User: The residue that stands out at this site is a cysteine on a target helix, with greasy side chains and a few acids around it. The target is the ribosomal processing cysteine protease Prp from Clostridiaceae, possibly just one domain of it. The binder is a nanobody.

Target sequence: MTNILFQKRDDNFIAFKIEGHSDYADKGEDIVCAAISALSQSVVIGLEEVLYIKSDYDIKDGFLHMSLKDNSIQDIEKSQVLLKTFFKSLKSISVSYVKYITIQIEEV
Starting nanobody: QVQLQESGGGLVQAGGSLRLSCTASGRTIFIVRYGWFRQAPGKEREFVATVSASDGSTDYADSVKGRFTISRDNAKNTVYLQMNSLKPEDTAVYYCAARTWGLIASRDRFDYWGQGTQVTVSS

Folding the sequences together gives this model.
């Protein structure tokens, strides 16, 4: 089971947290975890290497947290194409794999 | 896209010490764990030691406990293996390995490997 939490401030995504578990997963869960992992890394790459936005990260085995909480409104606004695309991509995957993914939004 | 480069291998007499280094370059932000492995001639590659890049926690193979110490310097993207009380059976090619972040966190999975450095312990 992969748990994904987005934080929104007004209409802007400002953070996401991903928690996943398992040294052992069935074949369907492995595929989903790989897809989420690749999408998540692409968001971090987009922020760091394309937009050159320095955000806060906490990255460990099975855990990824990215936050723009302390970033400027300009940085937050520049990231929205990337973050909204990420959210919609995860929602699309979740439709086919509801047993494996929980996606939540928290207003802050 | 992580590159790993080992150094510090060589010839040493039994009872001696060596310190191996491994420097990571490229997209290192995703590295969550480092490991050292070794492969002696005619044998399978075996686990030696591992260290978490996040909290520094370590684990060792039984054959090296008390003699080898793994450590890391996150600022330099470098991991070390201090090898003390070396024995001829420690002779092997030593490989540095790194695991990058992913949702599947297997203890034995490492995504990137160095080319290895030779350690030879003479009697």
């Amino acid at each position: 089971m992969t748990n994904i939490l987005f934080q929104k401030r007004d209409d802007n995504f400002i953070a996401f947290k991903i928690e996943g578990h398992s040294d052992y997963a069935d074949k369907g869960e492995d595929i989903v975890c790989a897809a989420i992992s690749a999408l998540s890394q692409s968001v971090v790459i987009g922020l760091e290497e394309v937009l050159y936005i320095k955000s806060d990260y906490d990255i460990k085995d099975g855990f990824l947290h990215m936050s723009l909480k302390d970033n400027s409104i300009q940085d937050i606004e520049k990231s929205q194409v990337l973050l909204k695309t990420f959210f919609k991509s995860l929602k699309s995957i979740s439709v086919s794999y509801v047993k494996y993914i929980t996606i939540q939004i928290e207003e802050v | 896209q992580v590159q790993l480069q080992e150094s510090g291998g060589g010839l040493v007499q039994a009872g001696g010490s060596l310190r191996l280094s491994c420097t990571a370059s490229g997209r290192t932000i995703f590295i969550v764990r480092y490991g050292w492995f070794r492969q002696a001639p005619g044998k399978e590659r075996e686990f030696v030691a591992t260290v978490s890049a996040s909290d520094g926690s370590t684990d060792y193979a039984d054959s090296v406990k008390g003699r080898f110490t793994i450590s890391r310097d996150n600022a330099k993207n470098t991991v070390y293996l201090q090898m003390n009380s070396l024995k001829p059976e420690d002779t092997a090619v030593y490989y540095c390995a790194a695991r990058t972040w992913g949702l599947i966190a297997s203890r034995d999975r490492f995504d990137y490997w160095g080319q290895g450095t030779q350690v030879t312990v003479s009697s």

How does the starting design meet that site?

Advisor: First, a caution: every structure and binding result discussed here is computed, and none has been measured. Residues are counted straight along each chain.

In the starting model, the cysteine, C33, touches binder L103 and I104 in CDR3. L103 also packs on target I18 and I36, and its backbone hydrogen-bonds to S37. Nearby, binder W101 covers target Q41, I59, F63 and L64, while R99 forms a salt bridge with D61. In CDR1, I29 and F30 lie against V44 and I59, V32 against I59 and K60, and R27 pairs with E49.

A variant predicted to be better becomes the working design; otherwise the working design stands.

User: Start with F to L at position 30 and V to T at position 32, both in CDR1, plus G to R at position 102 in CDR3. Do they leave binding intact?

Advisor: Yes, and they are predicted to improve it, so all three carry forward. L30 keeps target Q41 and V44 but gives up I45 and I59. T32 stays on K60 and adds a hydrogen bond to D61, which valine's side chain cannot make. R102 gains a backbone-to-backbone bond with G62. The new polar contacts probably help, though the three effects are not separated.

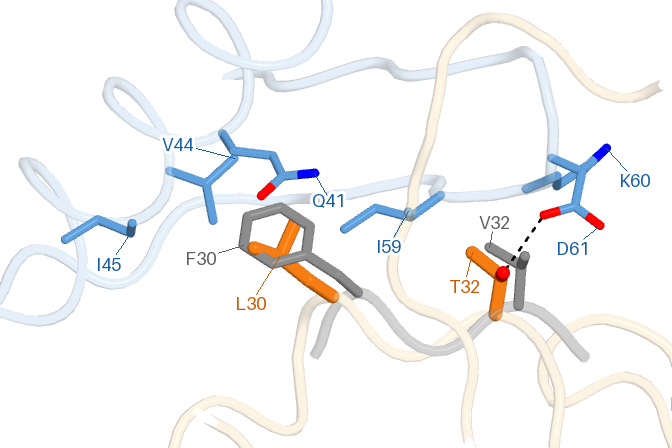
F30L and V32T near target Q41, V44, I45, I59, K60 and D61, with old side chains gray, new ones orange and target residues blue. Each close-up shows one of several predicted models, with close polar atoms joined by dashes; the text counts only contacts that most of the models share.

User: Now L to A at position 30, L to G at position 103 and S to T at position 106. How does this variant fare against the working design?

Advisor: Far worse, by prediction. L30 had packed on target Q41 and V44, L103 on T2, G20, C33 and I36, and the S106 side chain had bonded to the backbone of D23. The model cannot place the variant reliably, so its new contacts can't be read. Shrinking two greasy side chains at once likely costs buried surface.

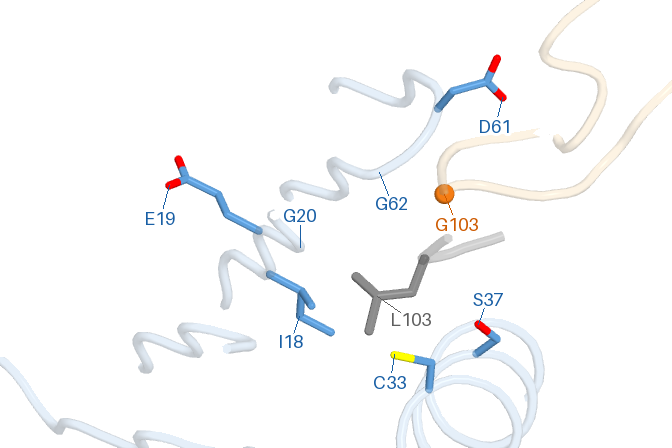
L103G, laid onto the earlier design's pose, near target I18, E19, G20, C33, S37, D61 and G62.

User: True or false: I to F at position 29, S to T at position 106 and R to W at position 107 would favor binding.

Advisor: False; they are predicted to disfavor it strongly. I29 had packed on target E48 and Y57; F29 turns to V44, I45 and E48. T106 loses the bond to D23, and position 107 touches nothing before or after. Binder L30 gains I45 and R33 gains a salt bridge with D61, so the contacts only partly account for so large a drop.

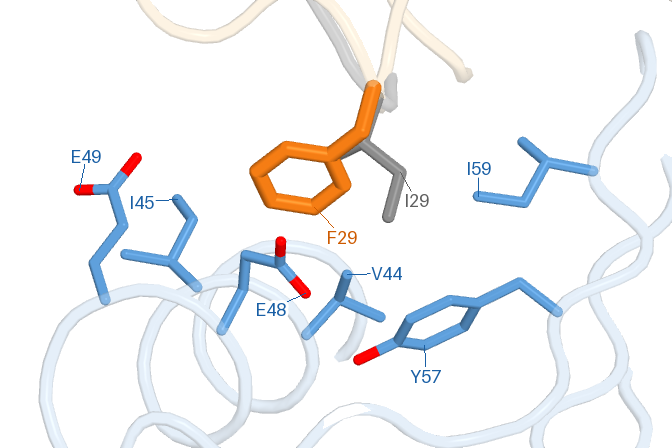
I29F near target V44, I45, E48, E49, Y57 and I59.

User: Does the working design tolerate L to R at position 30, S to T at position 54 in CDR2 and T to N at position 100 in CDR3?

Advisor: No, the model expects binding to be badly impaired. L30 had lain against target Q41 and V44, while S54 and T100 made only slight contact, with I59 and K60 and with Q41. No reliable arrangement emerges for the variant. Arginine's charge may suit the greasy surface at V44 poorly, but the other two replacements could contribute.

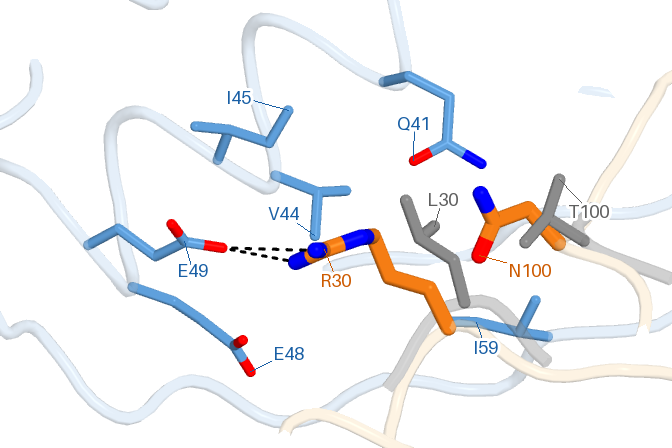
L30R and T100N near target Q41, V44, I45, E48, E49 and I59.

User: How does a variant with I to S at position 29 and R to Y at position 99 compare?

Advisor: It is predicted to fare far worse. I29 had packed on target E48 and Y57, and R99 had held D61 through a salt bridge. The variant's placement is too uncertain to show what replaces them. Serine is smaller and more polar than isoleucine, and tyrosine lacks arginine's positive charge, so either loss could matter.

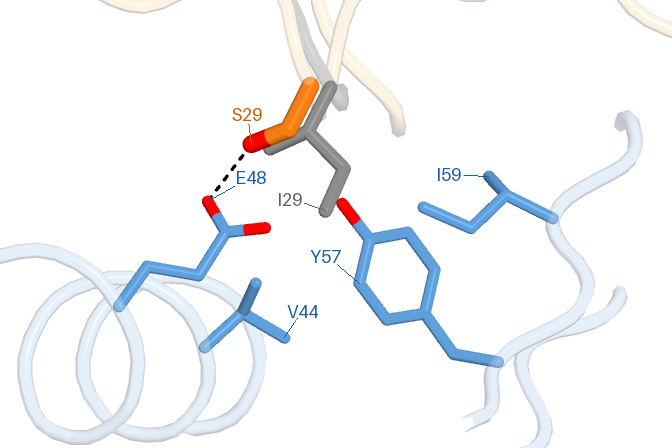
I29S near target V44, E48, Y57 and I59.

User: True or false: R to S at position 27, T to L at position 32 and L to S at position 103 would favor binding.

Advisor: False; binding is predicted to suffer greatly. R27 had paired with target E49 and packed on I45, T32 had bonded to D61, and L103 had filled the area around C33 and I36. The model gives no dependable view of the new contacts. Losing a charge pair and a greasy anchor together is a plausible cause, with no way to divide the blame.

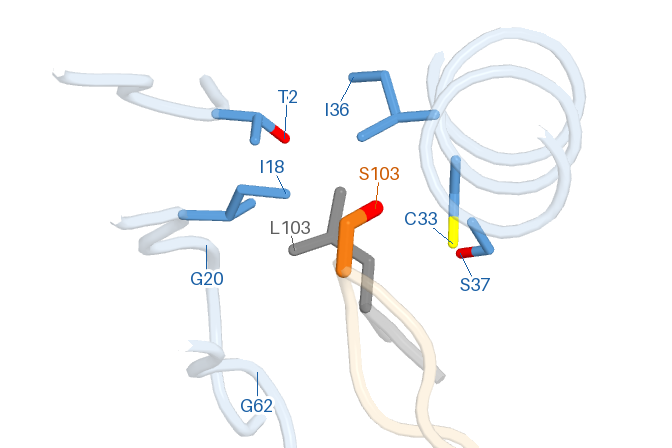
L103S near target T2, I18, G20, C33, I36, S37 and G62.

User: Would binding survive I to M at position 29, R to G at position 33 and L to F at position 103?

Advisor: No, the prediction is a severe loss. I29 had sat on target E48 and Y57, R33 had only brushed D61, and L103 had packed among T2, G20, C33 and I36. Again the variant cannot be positioned with confidence. Phenylalanine is bulkier than leucine and may fit that crowded spot poorly, but this is one possibility among three changes.

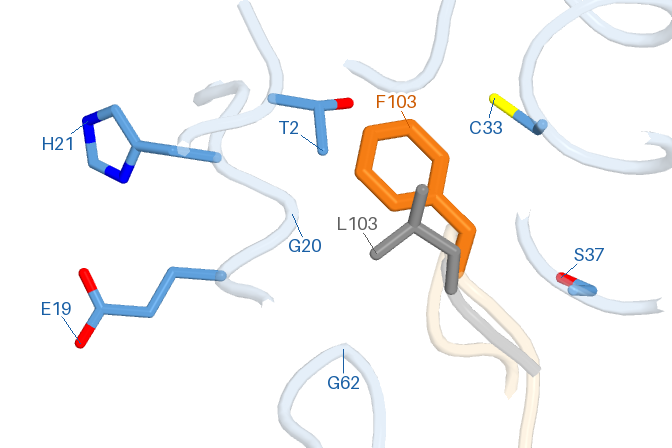
L103F near target T2, E19, G20, H21, C33, S37 and G62.

User: What about isoleucine at three places: T to I at position 32, L to I at position 103 and S to I at position 106?

Advisor: That variant is predicted to fare far worse. I103 keeps most of leucine's surroundings, including target C33 and the backbone bond to S37. I32 still packs on K60 but loses the hydrogen bond to D61, and I106 loses the one to D23. Isoleucine's side chain cannot hydrogen-bond, which may explain part of the fall.

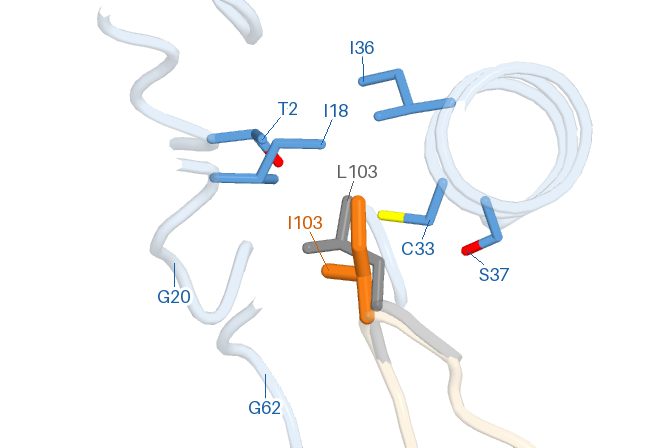
L103I near target T2, I18, G20, C33, I36, S37 and G62.

User: True or false: I to L at position 29, A to R at position 53 in CDR2 and W to F at position 101 would favor binding.

Advisor: True, by prediction, and all three carry forward. L29 keeps target E48 and Y57 and adds I59. R53 touches nothing, as A53 did. F101 gives up the tryptophan side chain's bonds to the backbone of K60 and F63, but keeps its own backbone bond to Q41 and still packs on I59, F63 and L64. Elsewhere, R33 pairs with D61 and T100 bonds to Q41. Perhaps the smaller ring settles more easily, but the contacts don't single out a cause.

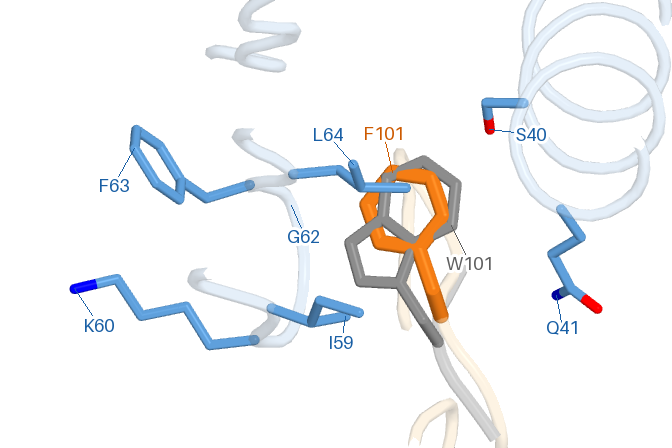
W101F near target S40, Q41, I59, K60, G62, F63 and L64.

User: Does the new working design keep its binding with R to W at position 99 and R to K at position 102?

Advisor: No, it is predicted to bind worse. R99 had formed a salt bridge with target D61; W99 makes no steady contact. K102 retains the backbone bond to G62. The likeliest reason is the lost charge pairing at position 99, since tryptophan is neutral.

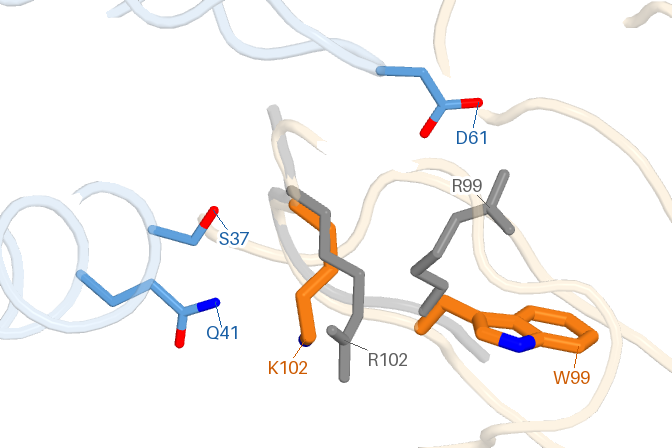
R102K and R99W near target S37, Q41 and D61.

User: How does the variant with T to G at position 100, R to S at position 102 and I to F at position 104 fare?

Advisor: Worse, in the model's estimate. G100 loses T100's hydrogen bond to target Q41, while S102 keeps the backbone bond to G62. F104 moves from C33 to A34, and binder R33 drops its salt bridge with D61. Glycine has no side chain to replace threonine's bond, which may account for some of the loss.

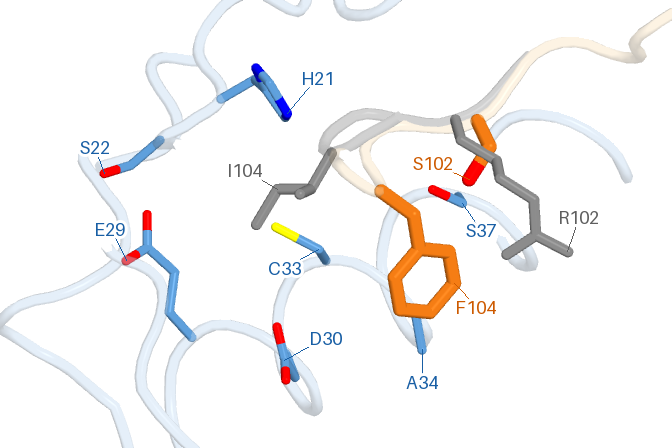
I104F and R102S near target H21, S22, E29, D30, C33, A34 and S37.

User: True or false: T to N at position 32 and S to L at position 54 would favor binding.

Advisor: False; they are predicted to disfavor it strongly. T32 had packed on target I59, K60 and D61 and bonded to D61; S54 had packed on K60. The variant has no trustworthy placement. Asparagine can also hydrogen-bond, so the contacts leave the reason open.

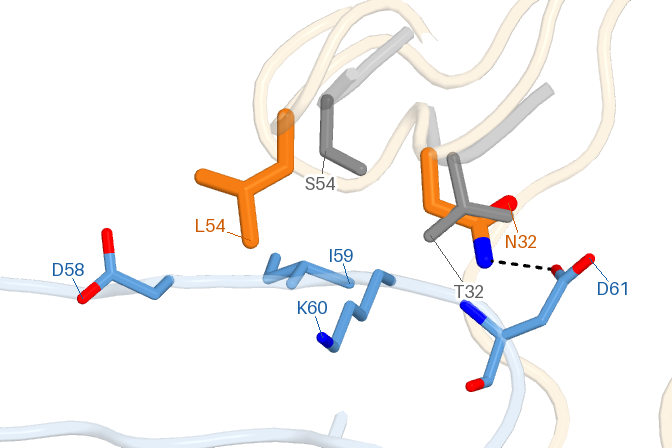
T32N and S54L near target D58, I59, K60 and D61.

User: Can the working design take T to V at position 32 and R to G at position 102, which restore the starting residues?

Advisor: Not without a cost: binding is predicted to be worse. V32 still packs on target I59 and K60 but loses D61 entirely, while G102 keeps the backbone bond to G62. Valine is close to threonine in size but lacks its hydroxyl, so the missing hydrogen bond is a reasonable suspect.

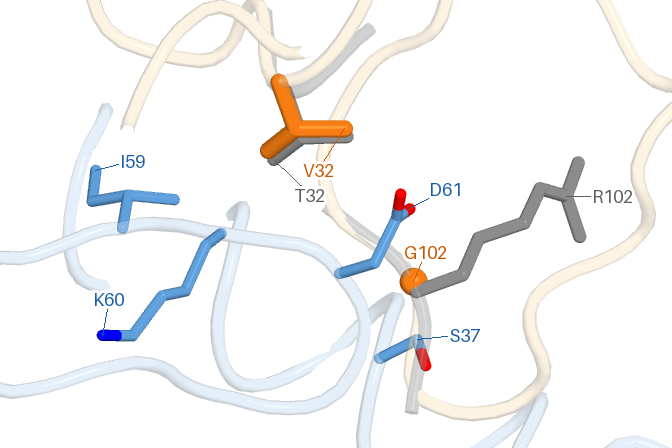
T32V and R102G near target S37, I59, K60 and D61.

User: And L to F at position 29, L to M at position 30 and F to L at position 101?

Advisor: This variant is predicted to fare far worse. F29 loses target Y57 and I59, M30 loses V44, and L101 loses S37, G62 and F63, though its backbone still bonds to Q41. T100's bond to Q41 goes too. Leucine lacks phenylalanine's flat aromatic ring, which may weaken position 101, but all three sites lose contacts.

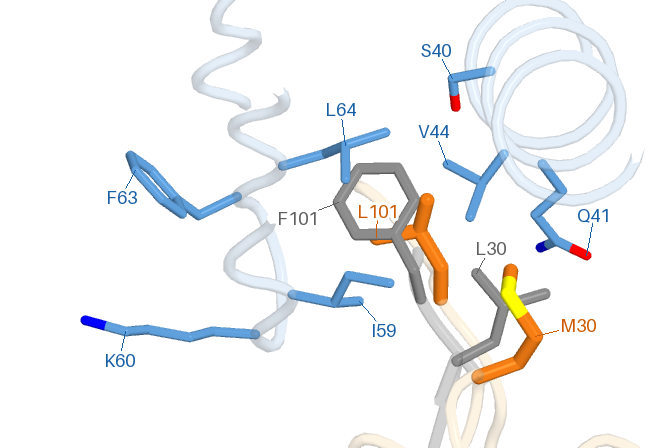
F101L and L30M near target S40, Q41, V44, I59, K60, F63 and L64.

User: True or false: L to F at position 30, T to I at position 100 and R to T at position 102 would favor binding.

Advisor: False; binding is predicted to be about unchanged, so the working design stands. F30 adds target I45 and I59 to Q41 and V44, while I100 loses the hydrogen bond to Q41. T102 keeps the backbone bond to G62. Greater greasy contact may offset the lost polar one.

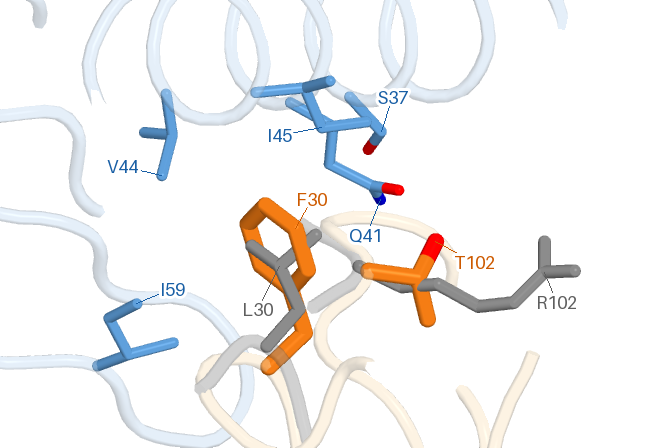
L30F and R102T near target S37, Q41, V44, I45 and I59.

User: Does S to R at position 54 with I to L at position 104 leave binding intact?

Advisor: Yes, it is predicted to be essentially untouched, and nothing carries forward. R54 forms a salt bridge with target D58 but also sits close to the like-charged K60. L104 leaves C33 for D23, Y24, A25 and D30. Attraction to one neighbor and repulsion from the other may roughly cancel.

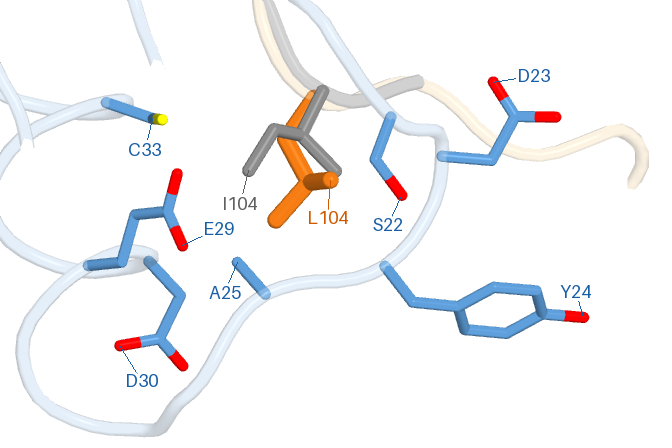
I104L near target S22, D23, Y24, A25, E29, D30 and C33.

User: How does T to I at position 100, R to S at position 102 and A to S at position 105 compare?

Advisor: About equally, according to the prediction, so the working design is kept. I100 only grazes target Q41, S102 makes just slight contact with S37 and G62, and S105 shifts from D61 to a light touch on S22 and D23. Binder L103 gains G62 and I104 gains A34, which may compensate.

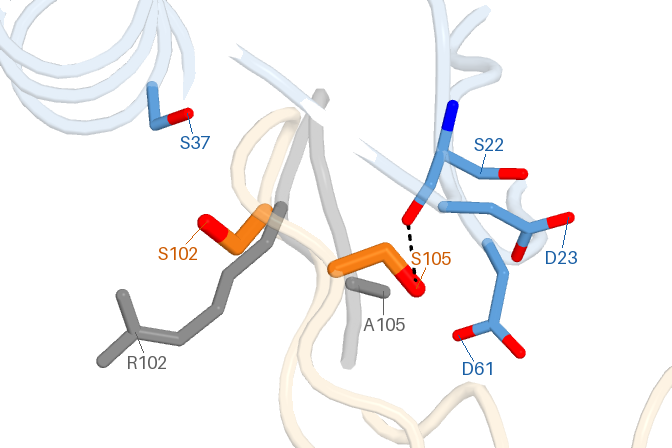
R102S and A105S near target S22, D23, S37 and D61.

User: True or false: T to E at position 100 and R to P at position 102 would favor binding.

Advisor: False; the model predicts a large loss. E100 barely meets target Q41, without threonine's hydrogen bond. P102 packs on D61 and keeps the backbone bond to G62, but binder R27 loses its salt bridge with E49. I100 also lacked the Q41 bond without such a fall, so glutamate's negative charge or proline's rigidity may be involved; the contacts cannot decide.

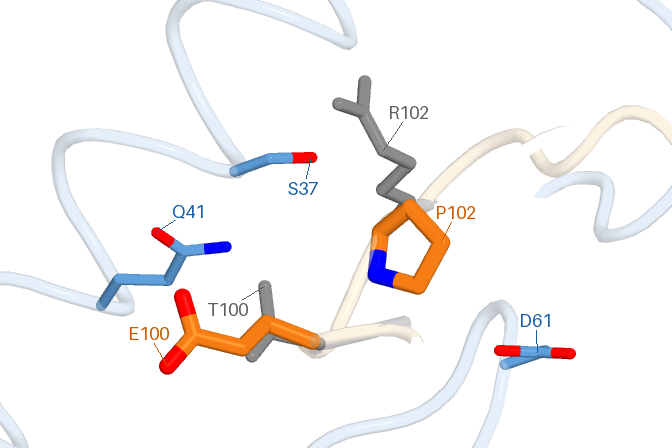
R102P and T100E near target S37, Q41 and D61.

User: Now R to A at position 33 and R to E at position 109, near the end of CDR3. Does binding hold?

Advisor: Yes, and it is predicted to improve, so both carry forward. A33 gives up R33's salt bridge with target D61, and position 109 has no steady contact before or after. L103 gains G62. The contacts don't explain the gain, though R99 still pairs with D61, so R33 may have been partly redundant.

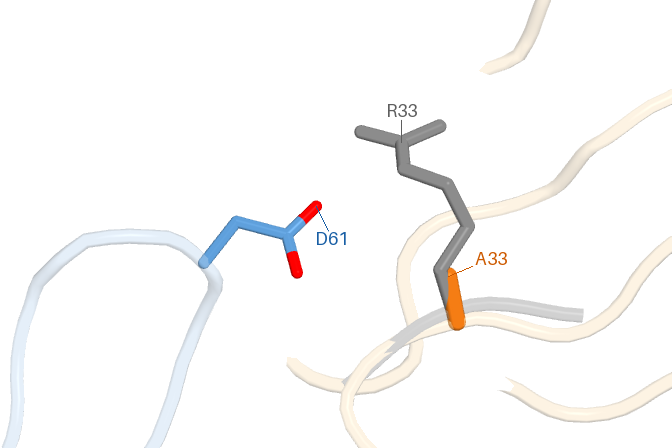
R33A near target D61.

User: Which design is the overall best, and what is its sequence?

Advisor: This last variant is, and it is predicted to be far better than the start.

Final nanobody: QVQLQESGGGLVQAGGSLRLSCTASGRTLLITAYGWFRQAPGKEREFVATVSRSDGSTDYADSVKGRFTISRDNAKNTVYLQMNSLKPEDTAVYYCAARTFRLIASRDEFDYWGQGTQVTVSS

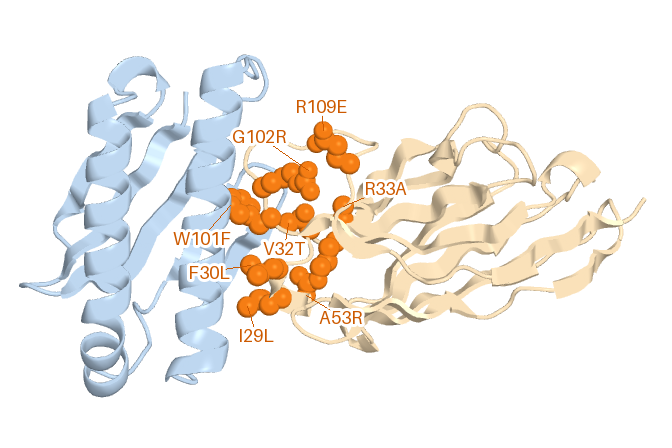
The whole final complex, with the target pale blue, the binder pale orange and the side chains that differ from the start shown as orange spheres.

User: So what does this target want from a binder?

Advisor: No replacement was tried alone, so these are leanings in the predictions, not proofs.

Around C33, they favor leucine at position 103, packed among T2, I18 and I36; glycine, serine, phenylalanine and isoleucine there all came with large losses. Position 101 favors an aromatic ring against I59, F63 and L64, with phenylalanine in the best design and leucine in a much weaker one.

Facing V44 and its neighbors, position 29 favors leucine, and position 30 takes leucine or phenylalanine. Alanine, arginine and methionine at 30 all appeared in poor variants, as did phenylalanine, serine and methionine at 29.

The acids want partners: arginine at 99 for D61, arginine at 27 for E49, and a threonine at 32 that can bond to D61. Keeping serine at 106, for its bond to D23, also looks prudent.

Position 102 matters mostly through its backbone, so several side chains are tolerated, but proline is a risk. Position 100 accepts threonine or isoleucine; avoid glutamate and asparagine. Above all, avoid trading the greasy anchors for small or charged side chains, or the arginines at 27 and 99 for neutral ones.